Engineer: The target is S-ribosylhomocysteine lyase from a Candidatus Bathyarchaeota archaeon, with this sequence: MQLESFSLDHTKIKAPYVRLSKRVAVPGSSYEISTFDFRLRTPNTELLTPKVTHSLEHLFAVALRAEFEEHQRDLQVLDVSPMGCRTGYYLTVLNPAGALPLSRATEAVRAMLPEALEIRELPGARLEMCGAYREHDFEQAREEIVRLTREEIVSLEKPPLLG

Our starting minibinder has 65 residues: QNFFSEDFDDEDIKELVDFYNEARDDMYAKYGYDSYDDDDYFGSEELKDLITAAALAAFIARKRQ

Folding the sequences together gives this model.
């Protein structure tokens, strides 16, 4: 008898992928708040370092916002935050219901990656907003983005989990 | 007259974004979390739920004034 972890079965699901985590309706409107998991690395393999994680957080926050501002202004990035395991990011978006299906979120993640590579300088205010952790590794962060551009980033519709 | 229109205008969107940012900043300050700390992963999803709930509650309360 085999037992499956309550987490995703990482032997059957390979990063990178985008998965819908949840949607929360905004009362009295056609808007919702959608949270997606952008997984860069398979859990229990090589993790991102804290410095790379911090650098990617800022690069993705800038690039994803730029992608939406250019193509669909009714989508607003509320947050880009690293997962505690340092293998991915939670992407939180305010969107009209129906406007951001998982496939479109995945396309936006794919499109933001070359935009993130074009960022030569992060805004200084962002680098110092939290004060206690201002360390970055932009060289390795850019190398991670280059790796991601070579991969097929898939929409993970139905993770293979039981119960 | 209703507190909300059927859809948001640009001001509604900006207000909700501002309330979300404030709720997020408050929660991070209160709990002392670092966004890349492994110990924060488990609380990260729960913290996002708390942030979202706080932001929506503040937004709804403002619109009823």
């Amino acid at each position: 008898m085999q037992l499956e972890s309550f987490s995703l079965d990482h032997t059957k699901i390979k990063a990178p992928y985008v998965r819908l985590s949840k949607r929360v309706a905004v009362p009295g409107s056609s808007y919702e708040i959608s949270t997606f998991d952008f997984r860069l690395r398979t859990p229990n393999t090589e993790l991102l370092t804290p410095k790379v994680t911090h650098s990617l957080e800022h690069l993705f926050a800038v690039a994803l916002r730029a992608e939406f501002e250019e193509h669909q202004r009714d989508l607003q990035v509320l947050d880009v935050s690293p997962m505690g395991c340092r293998t991915g990011y939670y992407l939180t978006v305010l969107n009209p219901a129906g406007a951001l299906p998982l496939s479109r979120a995945t396309e936006a993640v794919r499109a933001m990656l070359p935009e993130a590579l074009e960022i030569r300088e992060l805004p200084g205010a962002r680098l110092e907003m939290c004060g206690a952790y201002r360390e970055h590794d932009f060289e390795q962060a850019r190398e991670e983005i280059v790796r991601l551009t070579r991969e097929e980033i898939v929409s993970l519709e139905k993770p293979p989990l039981l119960g | 007259q209703n507190f909300f229109s059927e859809d948001f205008d640009d001001e509604d969107i900006k207000e909700l974004v501002d309330f979300y940012n404030e709720a997020r900043d408050d929660m991070y300050a209160k709990y002392g979390y670092d966004s890349y700390d492994d110990d924060d992963y488990f609380g990260s999803e729960e913290l996002k739920d708390l942030i979202t709930a706080a932001a929506l509650a503040a937004f709804i309360a403002r619109k009823r004034q």

Where does it sit?

Analyst: Its two helices lie against target strands carrying Val24, Ile33, Leu78 and Leu94, beside the Val26 loop and the charged Lys22 and Asp79. All structures and outcomes here are predictions, untested by experiment.

Engineer: Each trial alters the template, our best binder so far. Does affinity improve with leucine in place of Ile13 and Asp49, histidine in place of Arg24 and glutamate in place of Asp38?

Analyst: No, predicted affinity drops sharply. Arg24 and Asp49 form salt bridges with target Asp79 and Lys22 in the template. The variant has no reliable pose, leaving the cause unclear.

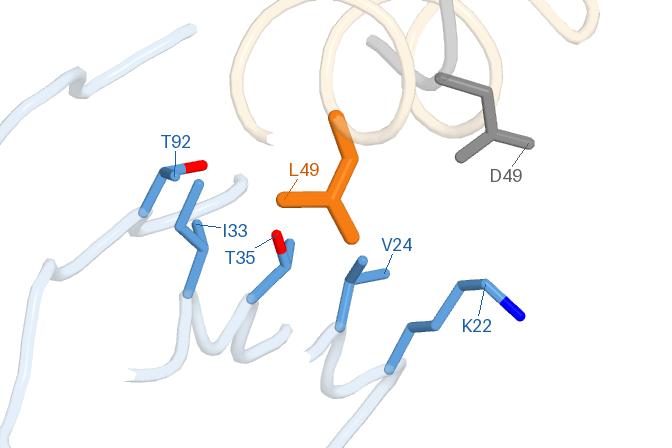
Leucine (orange) in place of Asp49 (gray), with target Lys22, Val24 and Ile33 (blue). Each close-up shows one of several predicted models, with close polar atoms joined by dashes; the discussion ignores those that don't recur across predictions.

Engineer: What is the impact of serine in place of Asp38 and lysine in place of Asp49?

Analyst: Predicted binding strength decreases greatly, with no dependable pose. Asp38 has no steady partner, while lysine at 49 would face target Lys22, so repulsion is plausible.

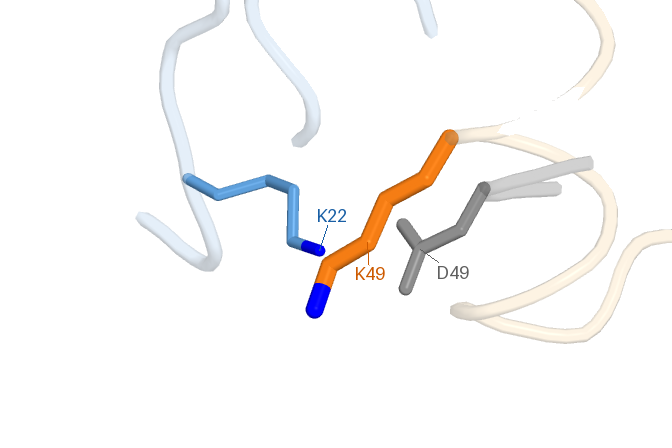
Lysine in place of Asp49, overlaid on the template's pose with target Lys22.

Engineer: How does tryptophan in place of Phe4, with tyrosine in place of Leu16, change affinity?

Analyst: It probably lowers it greatly, and the placement becomes uncertain. Phe4 makes no lasting contact, but Leu16 fits against target Val26 and Leu94, where a ring may be too bulky.

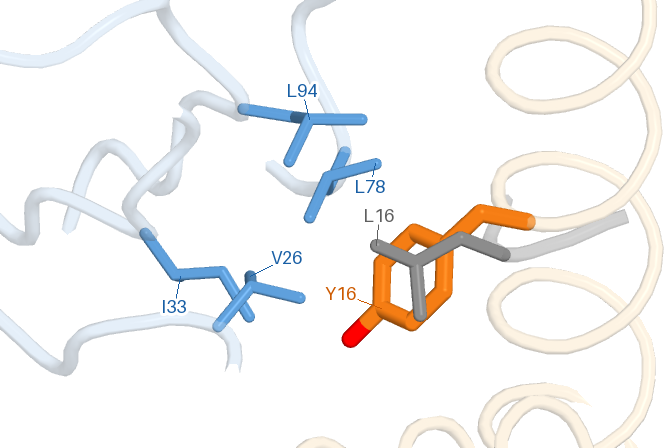
Tyrosine in place of Leu16, with target Val26 and Leu94.

Engineer: Aspartate in place of Ser5, proline in place of Ser35, glutamate in place of Tyr41 and arginine in place of Lys48: keep or toss?

Analyst: Either. Predicted binding is about the same, so the template stays. Arginine preserves lysine's bonds to target Asp79 and Ser81. Glu41 pairs with target Arg39, but the pose shifts and binder Arg24 loses a backbone hydrogen bond.

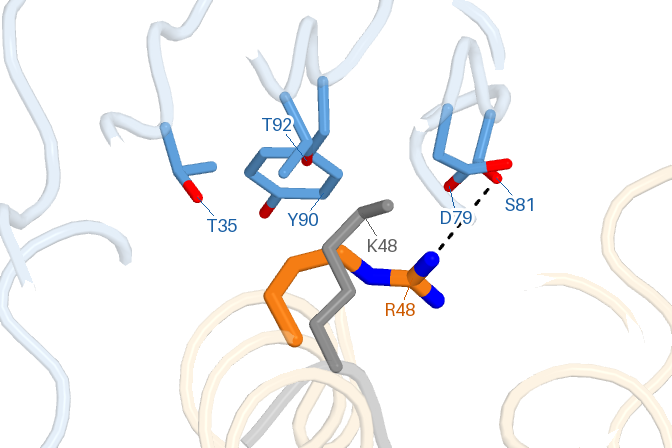
Arginine in place of Lys48, with target Asp79, Ser81 and Tyr90.

Engineer: Does affinity improve with phenylalanine in place of Leu16 and leucine in place of Ser35?

Analyst: No, modelled affinity drops. On the first helix, Phe16 trades target Val26 for Ile33 and Leu78. In the connecting loop, Leu35 loses serine's contact with target Pro82. Either could matter.

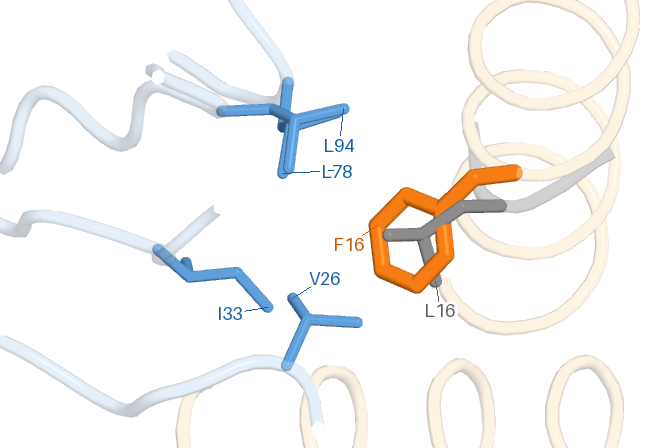
Phenylalanine in place of Leu16, with target Val26, Ile33, Leu78 and Leu94.

Engineer: What is the impact of leucine in place of Glu6, tryptophan in place of Ser35, and valine in place of Tyr41 and Ser44?

Analyst: Computed binding strength decreases. These hydrophobic loop residues find little to hold. Position 35 again loses target Pro82, and binder Thr52 leaves target Val24.

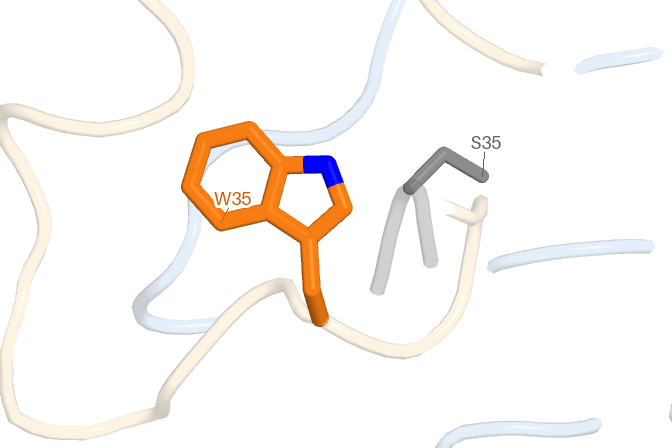
Tryptophan in place of Ser35, with the template overlaid on the new pose and no target residue nearby.

Engineer: How does affinity change with arginine in place of Tyr20, tyrosine in place of Arg24, phenylalanine in place of Tyr36 and serine in place of Asp38?

Analyst: It probably falls steeply, and no convincing pose emerges. In the template, Tyr20 covers target Leu78 and Thr92 while Arg24 bonds to Asp79 and the Leu78 backbone. Swapping ring and charge may disrupt both.

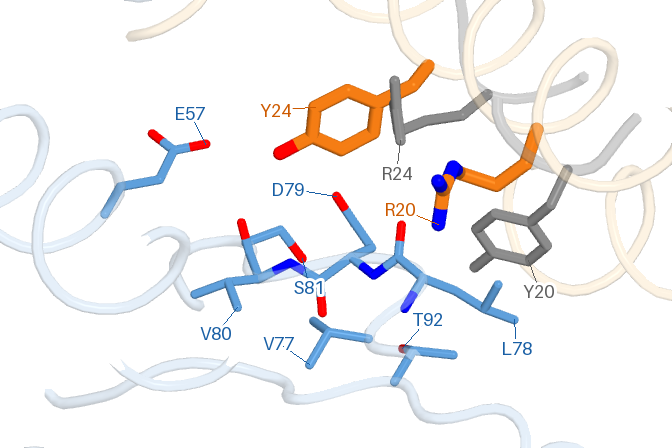
Arginine in place of Tyr20 and tyrosine in place of Arg24, overlaid on the template's pose with target Leu78 and Asp79.

Engineer: Arginine in place of Glu45 and alanine in place of Leu56, both on the second helix: keep or toss?

Analyst: Toss; predicted binding worsens greatly, without a settled pose. Glu45 lies uncomfortably near target Asp37, yet reversing its charge brings no evident rescue. Alanine may be too small to cover target Val26 and Ile33 as leucine does.

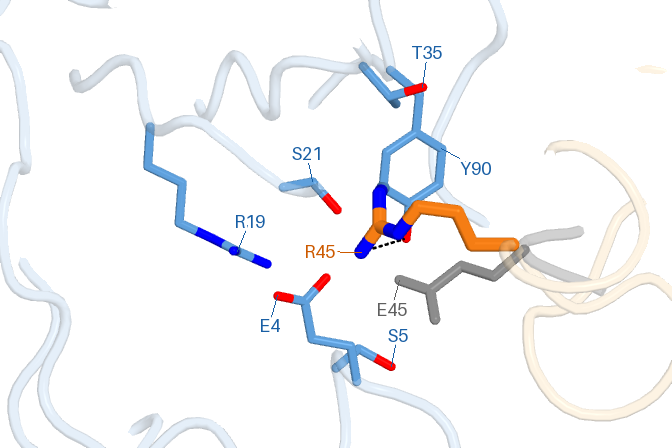
Arginine in place of Glu45, with target Arg19, Ser21 and Tyr90.

Engineer: Does affinity improve with leucine in place of Phe8 and Tyr20, and valine in place of Tyr28 and Asp37?

Analyst: No, predicted affinity drops sharply and the pose is unresolved. Phe8 rests on target Val26, Ser29 and Tyr31, and Tyr20 on Leu78, whereas the other positions only graze the target. Lost aromatic packing may contribute.

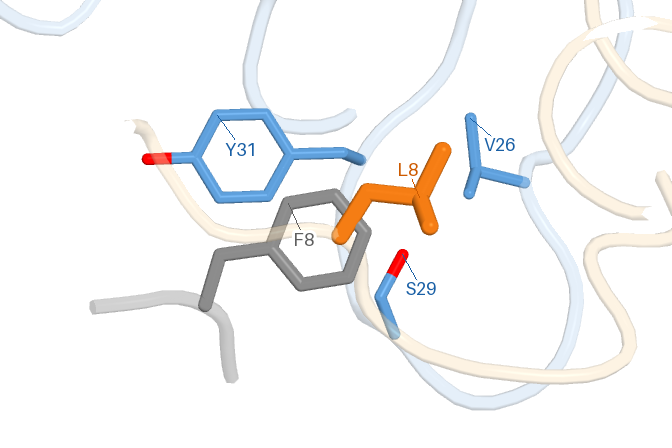
Leucine in place of Phe8, overlaid on the template's pose with target Val26, Ser29 and Tyr31.

Engineer: What is the impact of leucine in place of Val17 and valine in place of Tyr36?

Analyst: Expected binding strength decreases. Leu17 still meets target Leu78, but Val36 gives up tyrosine's contacts with target Pro50, Thr53, His54 and Pro82, the likelier cost.

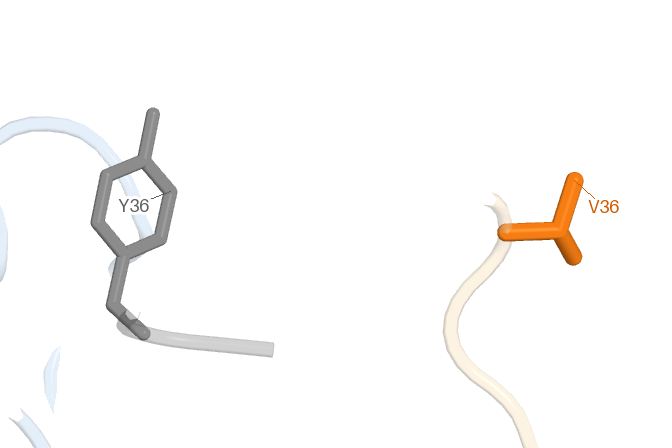
Valine in place of Tyr36, with the template overlaid on the new pose and no target residue nearby.

Engineer: How does leucine in place of Phe8, with phenylalanine in place of Leu56, change affinity?

Analyst: It probably leaves it about unchanged, so the template stays. Leu8 loses target Val26, while Phe56 spreads over Val24 through Pro27 and keeps Ile33. The effects may cancel.

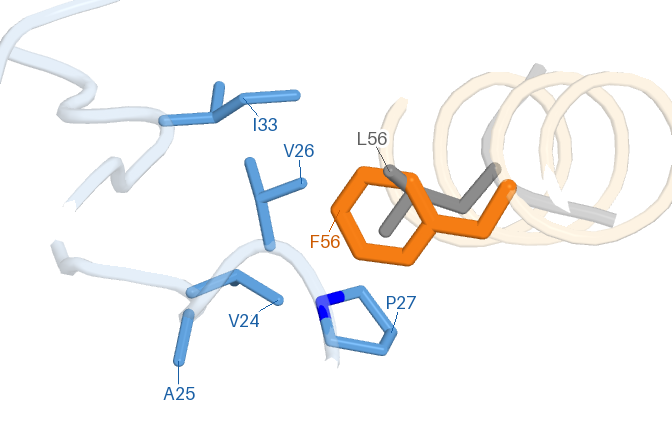
Phenylalanine in place of Leu56, with target Val24 through Pro27 and Ile33.

Engineer: Serine in place of Phe4, isoleucine in place of Tyr20, tyrosine in place of Asp49 and valine in place of Leu56: keep or toss?

Analyst: Toss; modelled binding is much worse, with no trustworthy pose. The bridge to target Lys22 is removed and packing residues shrink on both helices, so no single replacement can be blamed.

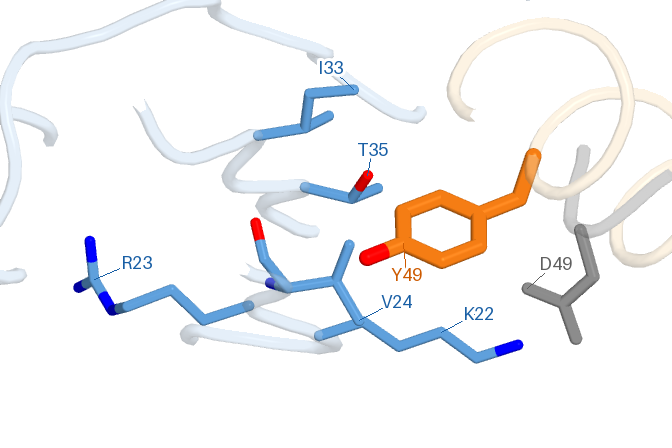
Tyrosine in place of Asp49, with target Lys22, Val24 and Ile33.

Engineer: Does affinity improve with aspartate in place of Ser44, arginine in place of Lys48, tyrosine in place of Phe59 and valine in place of Ile60?

Analyst: Yes, predicted affinity improves, and all four enter the template. Unlike serine, Asp44 accepts a hydrogen bond from the target's Gly84 backbone. Tyr59 newly reaches target Val26, while Arg48 and Val60 keep their predecessors' partners. The credit cannot be divided.

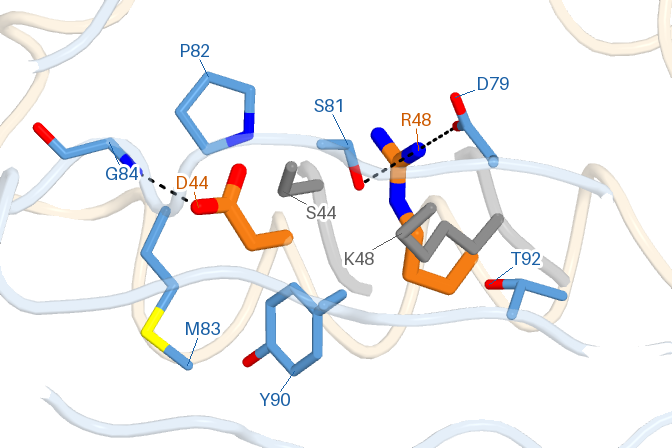
Arginine in place of Lys48 and aspartate in place of Ser44, with target Asp79, Ser81, Gly84 and Tyr90.

Engineer: What is the impact of glutamate in place of Tyr20, phenylalanine in place of Tyr41, glutamine in place of Glu45 and methionine in place of Val60?

Analyst: Predicted binding strength decreases greatly, and no pose is well supported. In this template Glu45 forms a salt bridge with target Arg19, which neutral glutamine cannot. Glu20 might also repel target Asp79.

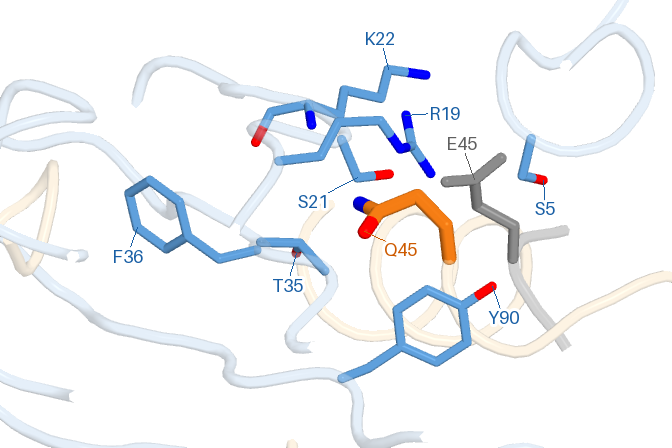
Glutamine in place of Glu45, overlaid on the template's pose with target Ser5, Arg19 and Ser21.

Engineer: How does leucine in place of Ile13, with asparagine in place of Leu16, change affinity?

Analyst: It probably lowers it greatly, leaving the placement doubtful. Both original residues touch target Leu94, a greasy surface that may suit polar asparagine poorly.

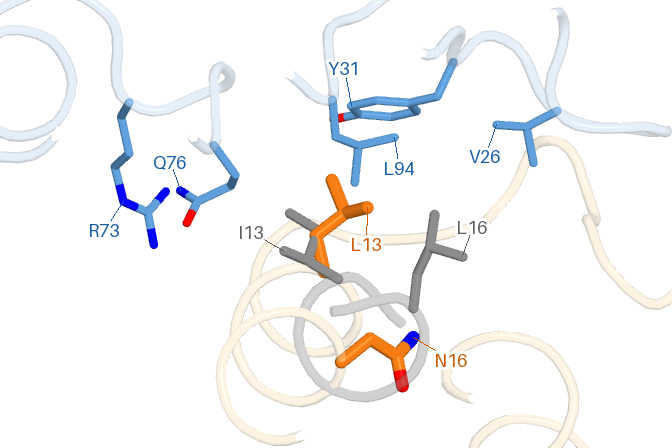
Leucine in place of Ile13 and asparagine in place of Leu16, with target Val26, Gln76 and Leu94.

Engineer: Glutamine in place of Asp7, methionine in place of Asn21, and glutamate in place of Asp49 and Leu56: keep or toss?

Analyst: Toss; computed binding worsens sharply, with no firm pose. Asp7's hydrogen bonds to target Ser30 are at risk, and burying a charge where Leu56 meets target Val24, Val26 and Ile33 is probably costly.

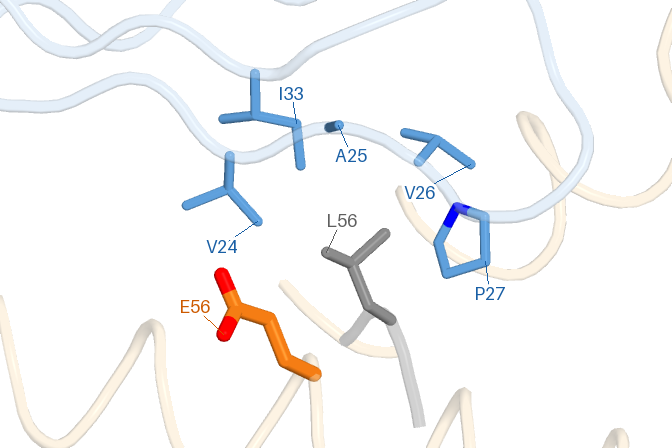
Glutamate in place of Leu56, with target Val24, Val26 and Ile33.

Engineer: Does affinity improve with valine in place of Leu16 and tyrosine in place of Asp49?

Analyst: Yes, predicted affinity improves, and both join the template. Val16 loses target Val26 but keeps Leu94. Tyr49 exchanges the salt bridge for packing against target Met1, Lys22 and Val24. That bridge is apparently dispensable here, and tyrosine's earlier poor showing may reflect the accompanying replacements or the older template.

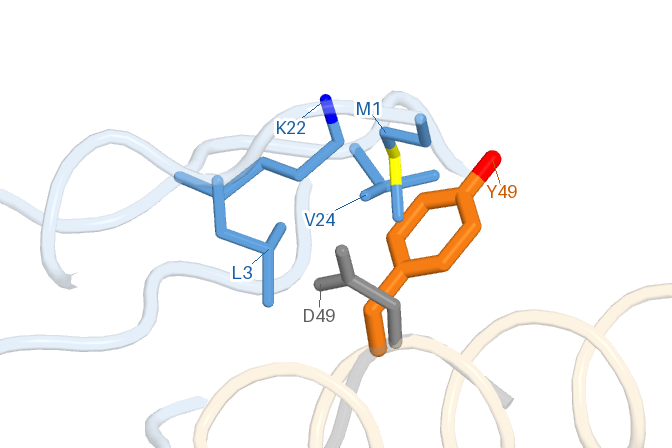
Tyrosine in place of Asp49, with target Met1, Lys22 and Val24.

Engineer: What is the impact of glutamate in place of Asp37 and serine in place of Gly43?

Analyst: Expected binding strength decreases greatly, and the binder sits differently. Neither original loop residue has a steady partner, and the new ones merely brush target Gly84 and Lys22. The contacts don't explain the drop.

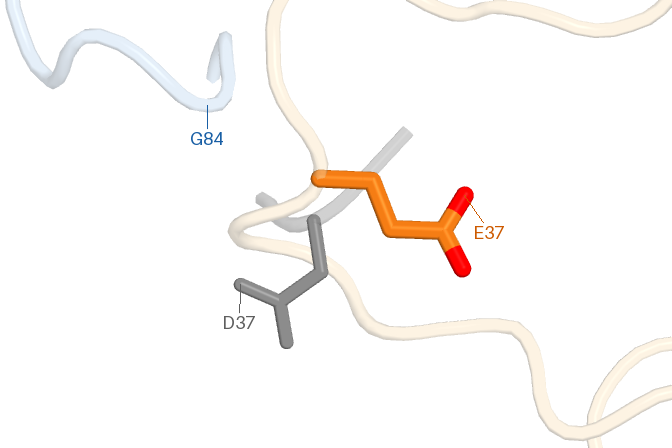
Glutamate in place of Asp37, with the template overlaid on the new pose beside target Gly84.

Engineer: Which design comes out best?

Analyst: The template carrying Val16, Asp44, Arg48, Tyr49, Tyr59 and Val60, which is predicted to bind better than the start: QNFFSEDFDDEDIKEVVDFYNEARDDMYAKYGYDSYDDDDYFGDEELRYLITAAALAAYVARKRQ

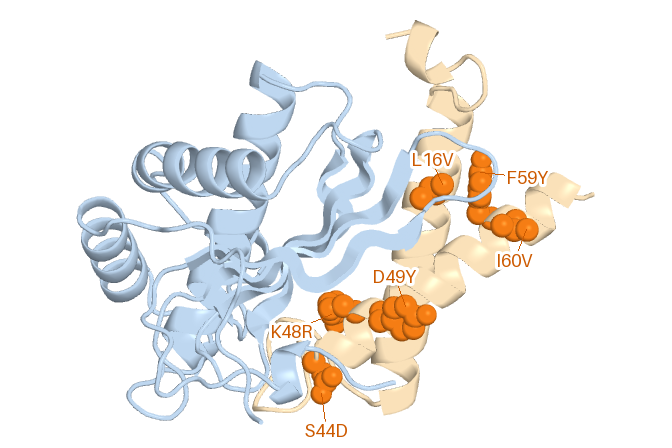
The final complex, with the target pale blue, the binder pale orange and the changed side chains as orange spheres.

Engineer: What does this target want from a binder?

Analyst: The predictions favor hydrophobic packing edged by matched charges, though grouped replacements make each preference tentative. Around the first helix, that means Phe8 and Ile13 against target Tyr31, a compact nonpolar residue at 16 against Leu94, and Val17 and Tyr20 against Leu78. On the second, Tyr49, Thr52, a sizeable hydrophobe at 56, Tyr59 and Val60 cover target Lys22, Val24, Val26, Pro27 and Ile33. Binder Arg24 and Arg48 pair with target Asp79, and Glu45 with target Arg19.

The predictions argue against replacing Tyr20, placing aromatic or polar residues at 16, putting a positive charge at 49, and shrinking or charging 56. The connecting loop also needs care, since replacements there can accompany weaker predicted binding even where it hardly meets the target.